A minibinder against a DUF3347 domain-containing protein

The target is a DUF3347 domain-containing protein from unclassified Bacteriovorax, possibly one domain of a longer chain. The binder is an 81-residue minibinder. Every structure and every binding outcome below is a prediction computed from modelled complexes of the two chains; nothing here is measured.

Target sequence: MKKYLVLVILACNFVFSTAAKERLALTKKVQTEVINALKVNEDLHASFFSYDGKNVELFAKKLNKSISNISDKKLAKLLKFAQGKLSDIKSSNDKDVNGQNYHIVSMALIHIINTYNVGPGYNAYSCPMVKKKWVQNSTKDSKVNNPYAAMMPHCGSKDSKF

Starting binder: MRRRRSRASSREEATIERFRRKILQAFAELDRSNGSSGSSSAAAGVRMDDREASSVDDLDLDSLRFWYRVLIQEQRQRRAA

Backbone model:
């Protein structure tokens, strides 16, 4: 008789609509600049599927350039380290070295999409098998597209709901 | 309009400086590992110089904690690989 009172209390944990801090607003100009970089990141993400080191380097350079167009001083300084990691992505590197650098870049992009309002669609993804993260636009393709695991191209889950 | 400096700002700046140093050391270790597997990284990328230090100086404490956690997680993954 006394034990199911405890079970009822534990069931109350369903309802945490978090008092989640809404994502911080950006000016329209800065939001456009960040979204433009996220669009270039879609190309870099896709370049890992049929892996070609020259294409991966090409789109890493394009993403790096698009990040340089972000006029917000705080975002530019936060992303400067990620730009260094983009510069370390080279066609001469092993695939896993480029993937590791892309994972670090992706964690910076994930921090931005979780912190700032960049509109709907861009979400964080992860795969526990490879322990790496990336960004996809969930509105363009509902499938998980893992850039690191050629043997399991759909391994992972969406970690955010924007 | 009035700008007021936080009373905790000097203590927070000391904490920020410790995180900056830890972050820069961890970046140098990761860059050495990524740059070239067979060669000394002393000449390549070890000068986490004024640009890297400057890029960390302007981050708030929450962003520094974020990057520190990222770098520690990456170091652990490299040992396990």
């Amino acid at each position: 008789m006394k034990k199911y009172l405890v079970l009822v209390i534990l069931a109350c944990n369903f309802v945490f609509s978090t008092a989640a801090k809404e994502r911080l607003a950006l000016t329209k100009k800065v939001q456009t600049e960040v979204i433009n970089a996220l669009k270039v990141n879609e190309d870099l993400h896709a370049s890992f599927f049929s892996y070609d080191g020259k294409n991966v380097e090409l789109f890493a350079k394009k993403l790096n350039k698009s990040i340089s167009n972000i006029s917000d001083k705080k975002l530019a300084k936060l992303l400067k380290f990620a730009q260094g990691k983009l510069s370390d992505i080279k066609s001469s590197n092993d695939k896993d070295v480029n993937g590791q650098n892309y994972h670090i870049v992706s964690m910076a992009l994930i921090h931005i999409i979780n912190t700032y309002n960049v509109g709907p669609g861009y979400n964080a993804y992860s795969c526990p098998m490879v322990k790496k993260k990336w960004v996809q636009n969930s509105t363009k393709d509902s499938k998980v597209n893992n850039p690191y695991a050629a043997m399991m191209p759909h391994c992972g889950s969406k970690d955010s709901k924007f | 309009m009035r700008r007021r400096r936080s009373r905790a700002s000097s203590r927070e700046e000391a904490t920020i400086e410790r995180f900056r140093r830890k972050i820069l050391q961890a970046f140098a270790e990761l860059d050495r590992s990524n740059g070239s597997s067979g060669s000394s990284s002393a000449a390549a990328g070890v000068r986490m110089d004024d640009r890297e230090a400057s890029s960390v100086d302007d981050l708030d404490l929450d962003s520094l904690r974020f990057w520190y956690r990222v770098l520690i997680q990456e170091q652990r993954q490299r040992r396990a690989a």

In the starting model, the binder meets a mostly helical face of the target. Its helix 4 does much of the work: Phe66 lies against target Met107, Ala108 and His111; Trp67 against Leu78, Phe81, Ile104 and Ala108; and Val70 against Met107. Glu74 hydrogen-bonds to Gln100 and His103 and touches Ile104, while Gln77 hydrogen-bonds to the backbone of Lys131. From helix 1, Phe27 meets target Phe81. In the loop before helix 4, Asp58 forms a salt bridge with Lys77 and Leu59 rests on Leu78. Each round edits the current lead, which at first is this design.

The first round makes one edit on helix 4, E74G. E74G seems to diminish affinity, as the model predicts it. In the lead, Glu74 hydrogen-bonds to target Gln100 and His103 and touches Ile104. Glycine has no side chain to replace any of this, which probably explains the loss. The starting design stays the lead.

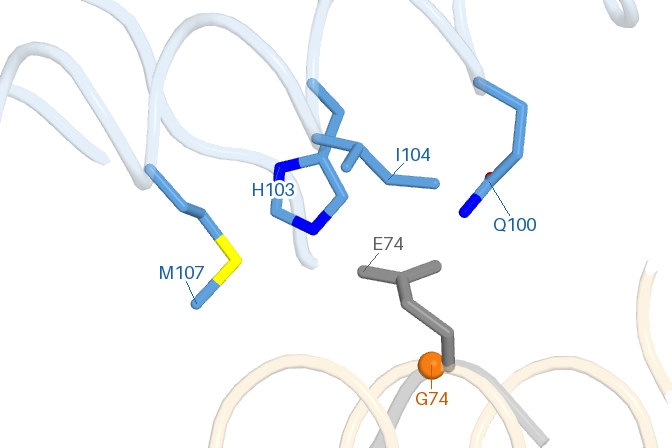
Close-up of E74G laid onto the earlier design's pose, with the old side chain in gray, the new residue in orange and target Gln100, His103, Ile104 and Met107 in blue. Each close-up shows one of several predicted models, with close polar atoms joined by dashes; the text follows the consensus of the predictions, so the two can differ.

The next round edits helix 4 again, with F66S. Here binding to the target is assessed for the F66S variant, which is predicted to bind less strongly than the lead. Phe66 covers target Met107, Ala108 and His111. Serine is small and polar, so it likely leaves that largely greasy patch uncovered. The lead is unchanged.

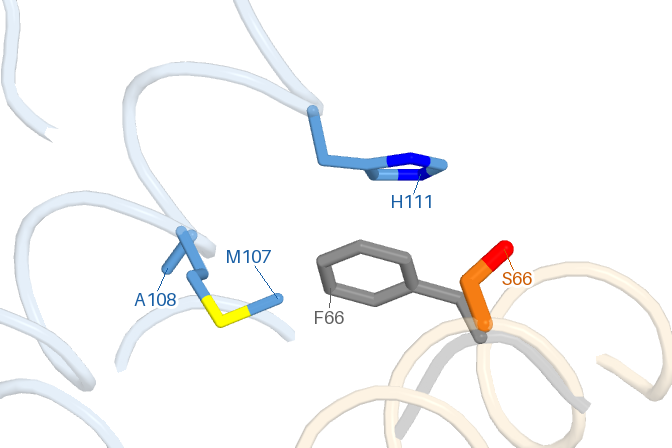
Close-up of F66S laid onto the earlier design's pose, with target Met107, Ala108 and His111.

This round pairs E52Q on helix 3 with D58E in the loop. Once both are in the sequence, predicted affinity will be about unchanged. Residue 52 has no steady target contact before or after. Asp58 has a salt bridge with target Lys77, whereas Glu58 only grazes Lys77 and Lys80. Glutamate keeps the negative charge near these lysines, which may be why the pair is tolerated. With no gain, the edits are not carried forward.

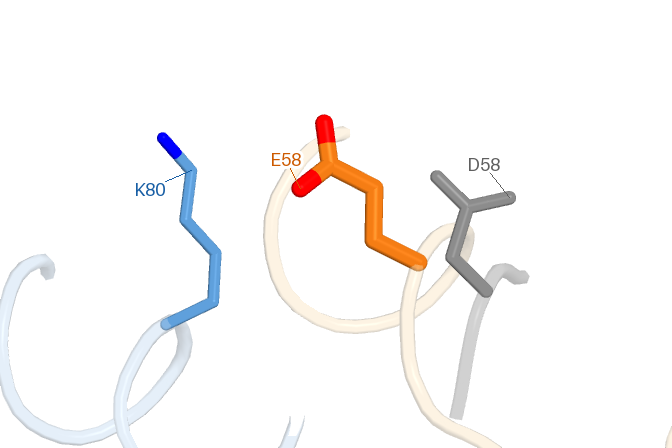
Close-up of D58E, with the old binder laid onto the new pose and target Lys80 drawn.

Position 58 returns, now as D58Y. D58Y seems to diminish affinity in the prediction. Asp58 pairs its negative charge with the positive charge of target Lys77. Tyrosine is bulky and uncharged, so the salt bridge cannot form, a likely reason for the drop. Asp58 stays.

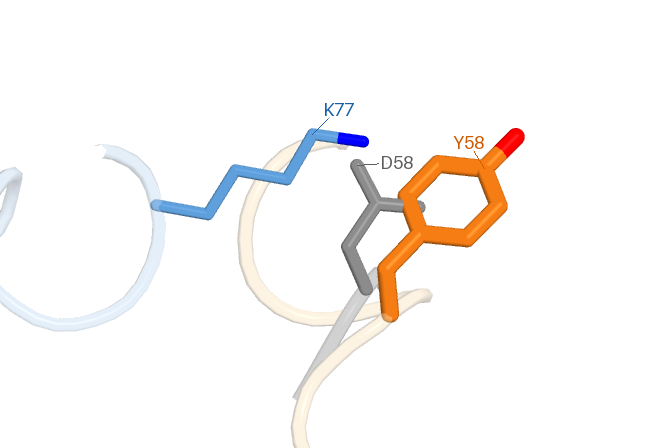
Close-up of D58Y beside target Lys77.

Two aspartates become leucines in this round: D31L on helix 1 and D60L in the loop. The double variant is assessed for binding to the target, and is predicted to bind less strongly than the lead. Asp31 has no steady contact, while Asp60 sits at the edge of target Lys74. Losing a negative charge near that lysine may hurt, but the two edits are not separated here. Neither is kept.

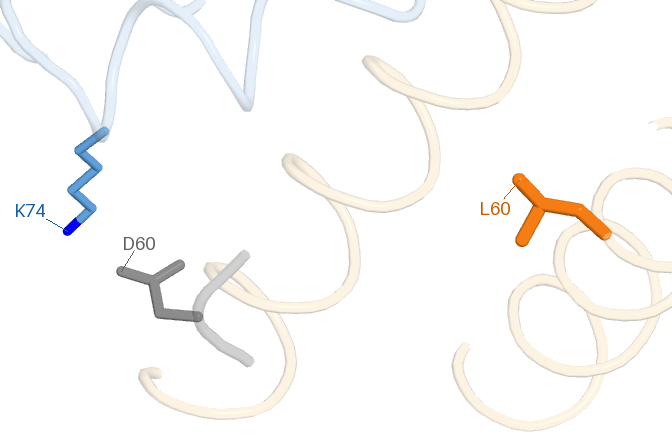
Close-up of D60L laid onto the earlier design's pose, with target Lys74.

Helix 4 is edited once more, with V70Y. Once V70Y is in the sequence, predicted affinity will be lower. Val70 is a compact, nonpolar residue resting on target Met107. Tyrosine is much larger and carries a polar hydroxyl, so it probably fits poorly in a space that suits valine. The lead keeps Val70.

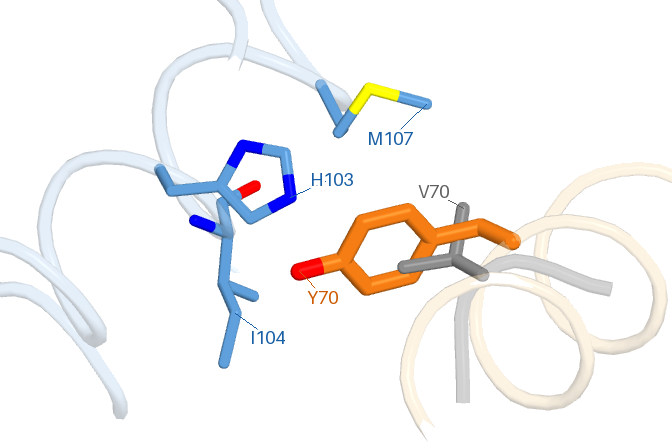
Close-up of V70Y, with target His103, Ile104 and Met107.

Now residue 60 is edited alone, as D60N. D60N seems to diminish affinity, again by prediction. Asparagine is nearly the same size as aspartate but has no charge. Although Asp60 makes only slight contact with target Lys74, its negative charge near that lysine appears to be worth having. The lead still carries Asp60.

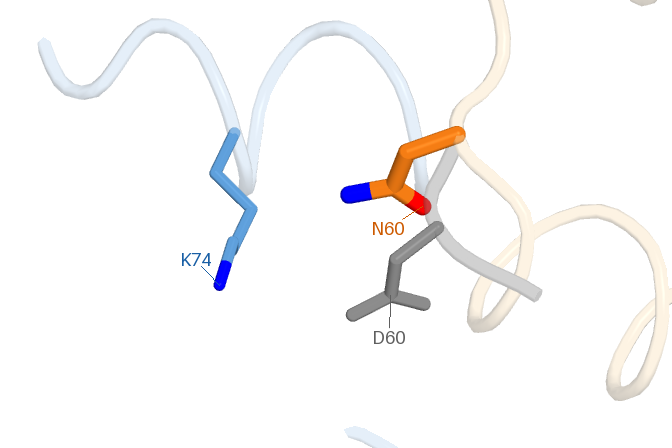
Close-up of D60N beside target Lys74.

Residue 66 is tried again, this time as F66H. The F66H variant is assessed for binding to the target, and the model expects it to bind less strongly than the lead. Histidine keeps an aromatic ring, but a smaller and more polar one than the phenylalanine that covers target Met107, Ala108 and His111. That polarity is a plausible cause. Phe66 remains.

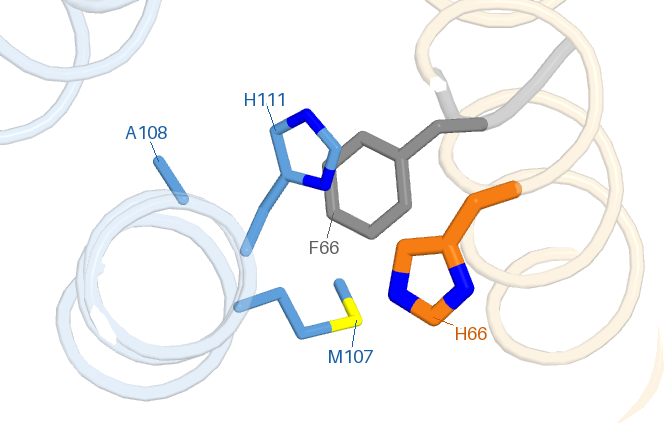
Close-up of F66H, with target Met107, Ala108 and His111.

This round joins S55D on helix 3 to S63F on helix 4. Once both are in the sequence, predicted affinity will be lower. Ser55 lightly touches target Lys77 and Lys80, and Ser63 lightly touches Leu78 and His111. A negative charge near two lysines looks reasonable on paper, so the bulk of Phe63 may be the problem, but the pair cannot settle it. Both serines stay.

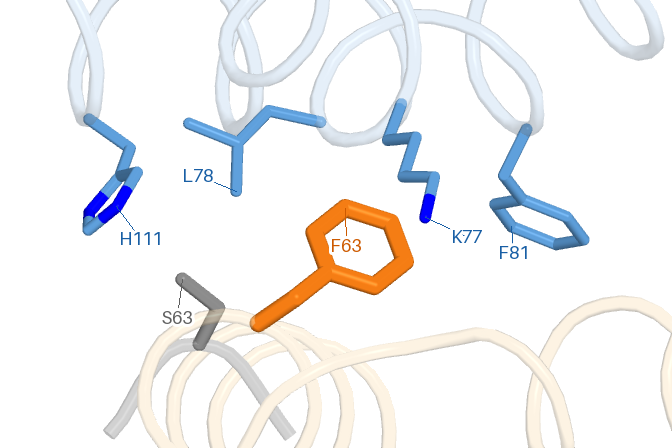
Close-up of S63F, with target Lys77, Leu78, Phe81 and His111.

Ser55 is edited again, as S55Y, together with D60G in the loop. The pair seems to diminish affinity in the model's prediction. Tyrosine puts a large ring where a small serine grazes Lys77 and Lys80, and glycine removes the charge near Lys74. Either could contribute, though D60N has already been predicted to weaken binding by itself. The lead does not change.

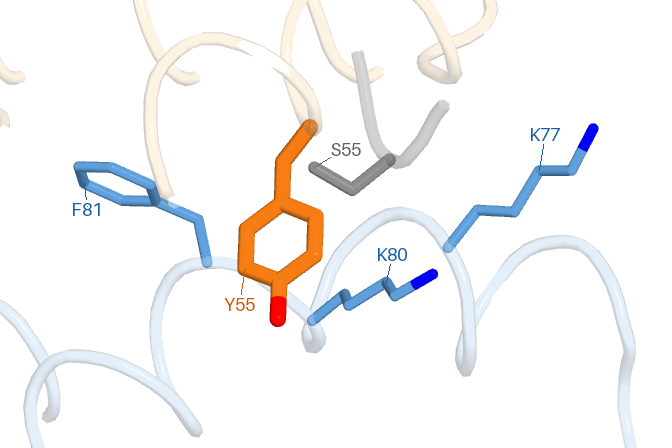
Close-up of S55Y, with target Lys77, Lys80 and Phe81.

A single edit on helix 1 follows, S33L. The S33L variant is assessed for binding to the target, and is predicted to bind more strongly than the lead. Residue 33 has no steady target contact as serine or as leucine, so any benefit must be indirect. In the new model, Glu52 now touches target Phe81 and forms a salt bridge with Lys85. How Leu33 brings this about is not clear from the contacts. S33L is carried forward as the new lead.

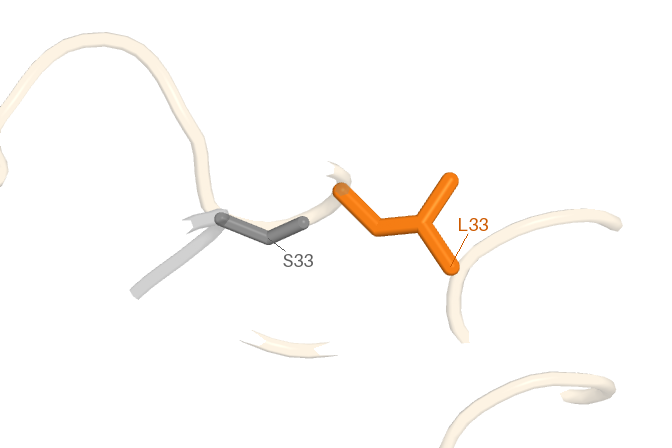
Close-up of S33L, with the old binder laid onto the new pose and no target residue near enough to be drawn.

This round combines E52M on helix 3 with Q77V near the end of helix 4. Once both are in the sequence, predicted affinity will be higher. Met52 keeps the contact with target Phe81 but gives up Glu52's salt bridge with Lys85, along with its closeness to the like-charged Asp88. Val77 exchanges a hydrogen bond to the backbone of Lys131 for packing against that residue. The gain belongs to the pair, since neither edit is tested alone. Both join S33L in the lead.

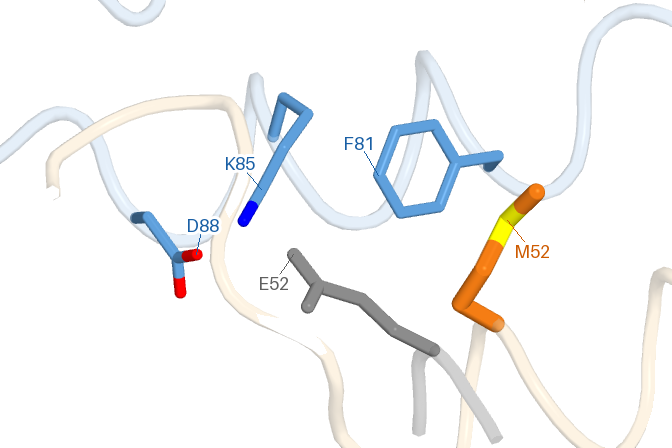
Close-up of E52M, with target Phe81, Lys85 and Asp88.

Next comes W67Y, at the middle of helix 4. W67Y seems to diminish affinity, and the predicted loss is large. Trp67 hydrogen-bonds to the backbone of target Leu78 and packs against Leu78, Phe81, Ala82, Ile104 and Ala108. Tyr67 keeps only Phe81. The binder shifts, and although Asp58 regains its salt bridge with Lys77, Glu74 loses its hydrogen bond to His103. Tyrosine's smaller ring probably cannot fill tryptophan's place. Trp67 stays.

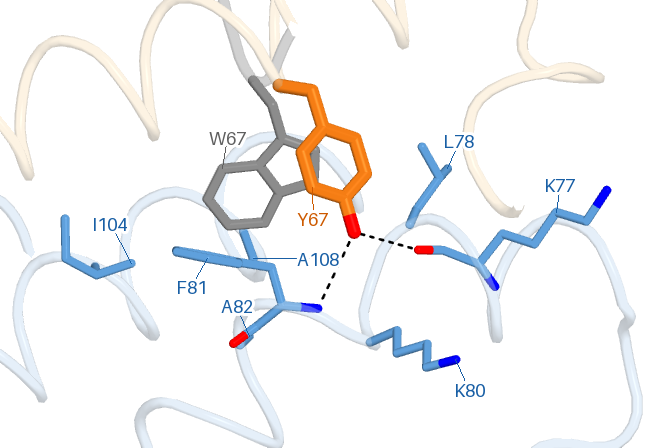
Close-up of W67Y, with target Lys77, Leu78, Lys80, Phe81, Ala82, Ile104 and Ala108.

Two neighbors on helix 4 change together, S63I and F66Y. The double variant is assessed for binding to the target, and is predicted to bind far less strongly than the lead. Ser63 rests on target Leu78, and Phe66 now reaches Leu78 as well as Met107, Ala108 and His111. Tyrosine's added hydroxyl may sit badly in that nonpolar surrounding, but Ile63 could equally be at fault. Neither edit is kept.

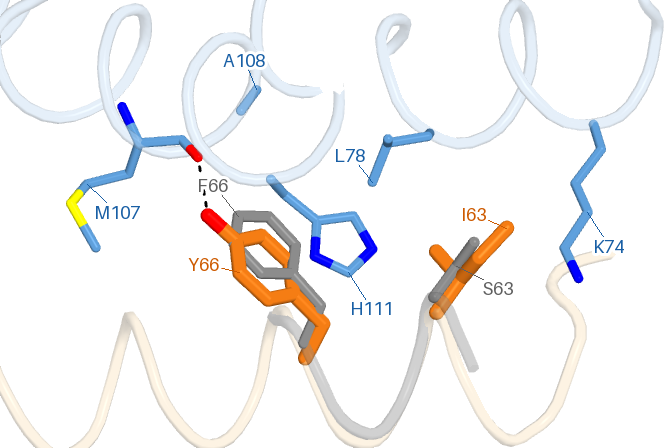
Close-up of F66Y and S63I, with target Lys74, Leu78, Met107, Ala108 and His111.

Here M52Q on helix 3 is paired with F66L on helix 4. Once both are in the sequence, predicted affinity will be much lower. Met52 packs on target Phe81, and Phe66 covers its four-residue patch. Leucine is nonpolar but lacks the broad flat ring, which may cost contact there. The share due to Gln52 remains unknown. The lead holds.

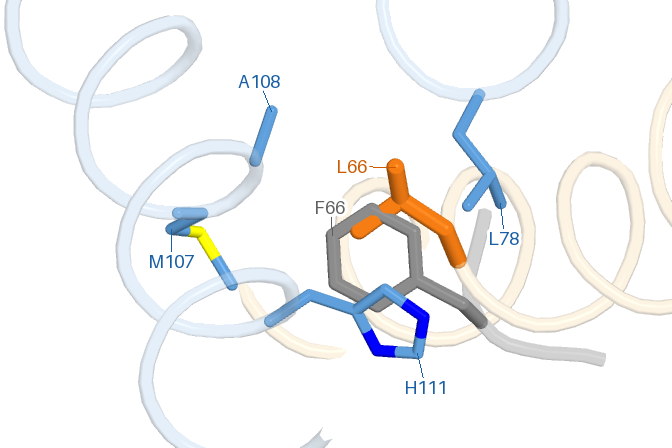
Close-up of F66L, with target Leu78, Met107, Ala108 and His111.

This round sets F27Y on helix 1 beside R51E on helix 3. The pair seems to diminish affinity, with a large predicted drop. Arg51 forms a salt bridge with target Asp88 and hydrogen-bonds to the backbone of Gly84; Glu51 instead places a negative charge near Asp88. That reversal is the likeliest trouble. Tyr27 also trades packing on Phe81 for a hydrogen bond to Lys85, and the whole pose shifts, so the blame cannot be divided. Both edits are dropped.

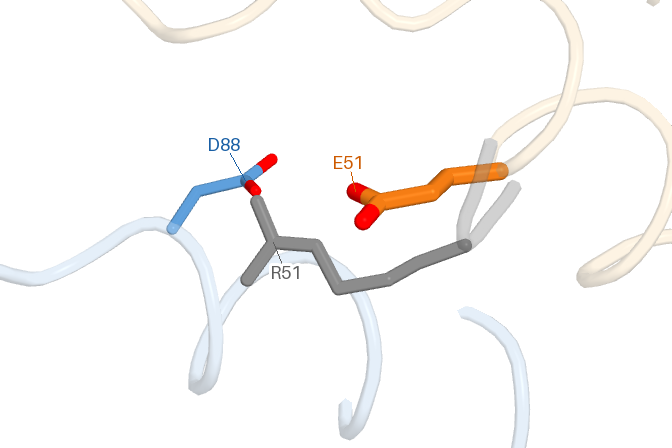
Close-up of R51E, with the old binder laid onto the new pose and target Asp88 drawn.

Residue 52 is edited once more, from the lead's methionine, as M52D. The M52D variant is assessed for binding to the target, and is predicted to bind more strongly than the lead. Asp52 still touches target Phe81 and adds a salt bridge with Lys85, a match of opposite charges that likely helps. Ser55 also gains contact with Phe81, and Asp49 no longer sits close to the like-charged Asp88. M52D is carried forward.

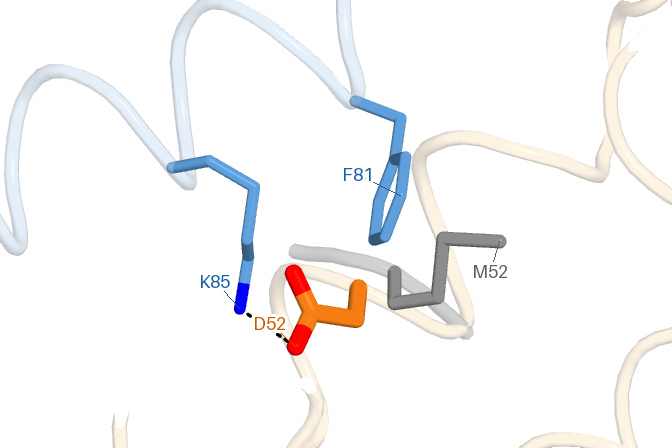
Close-up of M52D, with target Phe81 and Lys85.

That variant is the best design overall. It differs from the start by S33L, E52D and Q77V, and its predicted binding is far stronger.

Final binder: MRRRRSRASSREEATIERFRRKILQAFAELDRLNGSSGSSSAAAGVRMDDRDASSVDDLDLDSLRFWYRVLIQEQRVRRAA

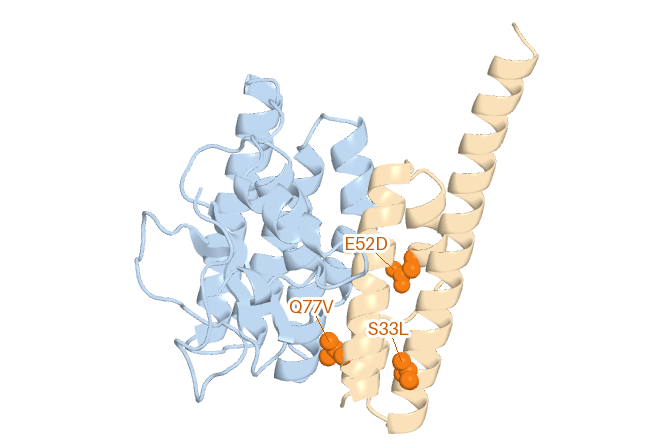
The whole final complex, with the target in pale blue, the binder in pale orange and the side chains that differ from the start shown as orange spheres.

Taken together, the predictions favor a binder that presents a nonpolar, aromatic ridge flanked by well-placed charges. Trp67 is the center, packing on target Leu78, Phe81, Ala82, Ile104 and Ala108, and even tyrosine is a poor stand-in. Position 66 wants phenylalanine: serine and histidine each weaken predicted binding alone, while tyrosine and leucine fail only in pairs, so the case against them is less certain. Position 70 favors a small nonpolar residue such as valine over tyrosine, and position 74 favors glutamate, which hydrogen-bonds to Gln100 and His103.

Around that ridge, charge should answer charge. Asp60 suits Lys74, and losing its charge alone is predicted to hurt. At position 58 an acid suits Lys77, and tyrosine does not. Arg51 suits Asp88, and a negative charge there is best avoided, though that edit was only tried beside F27Y. Position 52 accepts more than one side chain, with aspartate favored because it meets both Phe81 and Lys85. Val77 rests on Lys131 and is favored only as part of a pair. Leu33 is favored without touching the target, a reminder that contacts do not explain every gain. Large residues at 55 and 63 are a risk, but their separate effects remain open.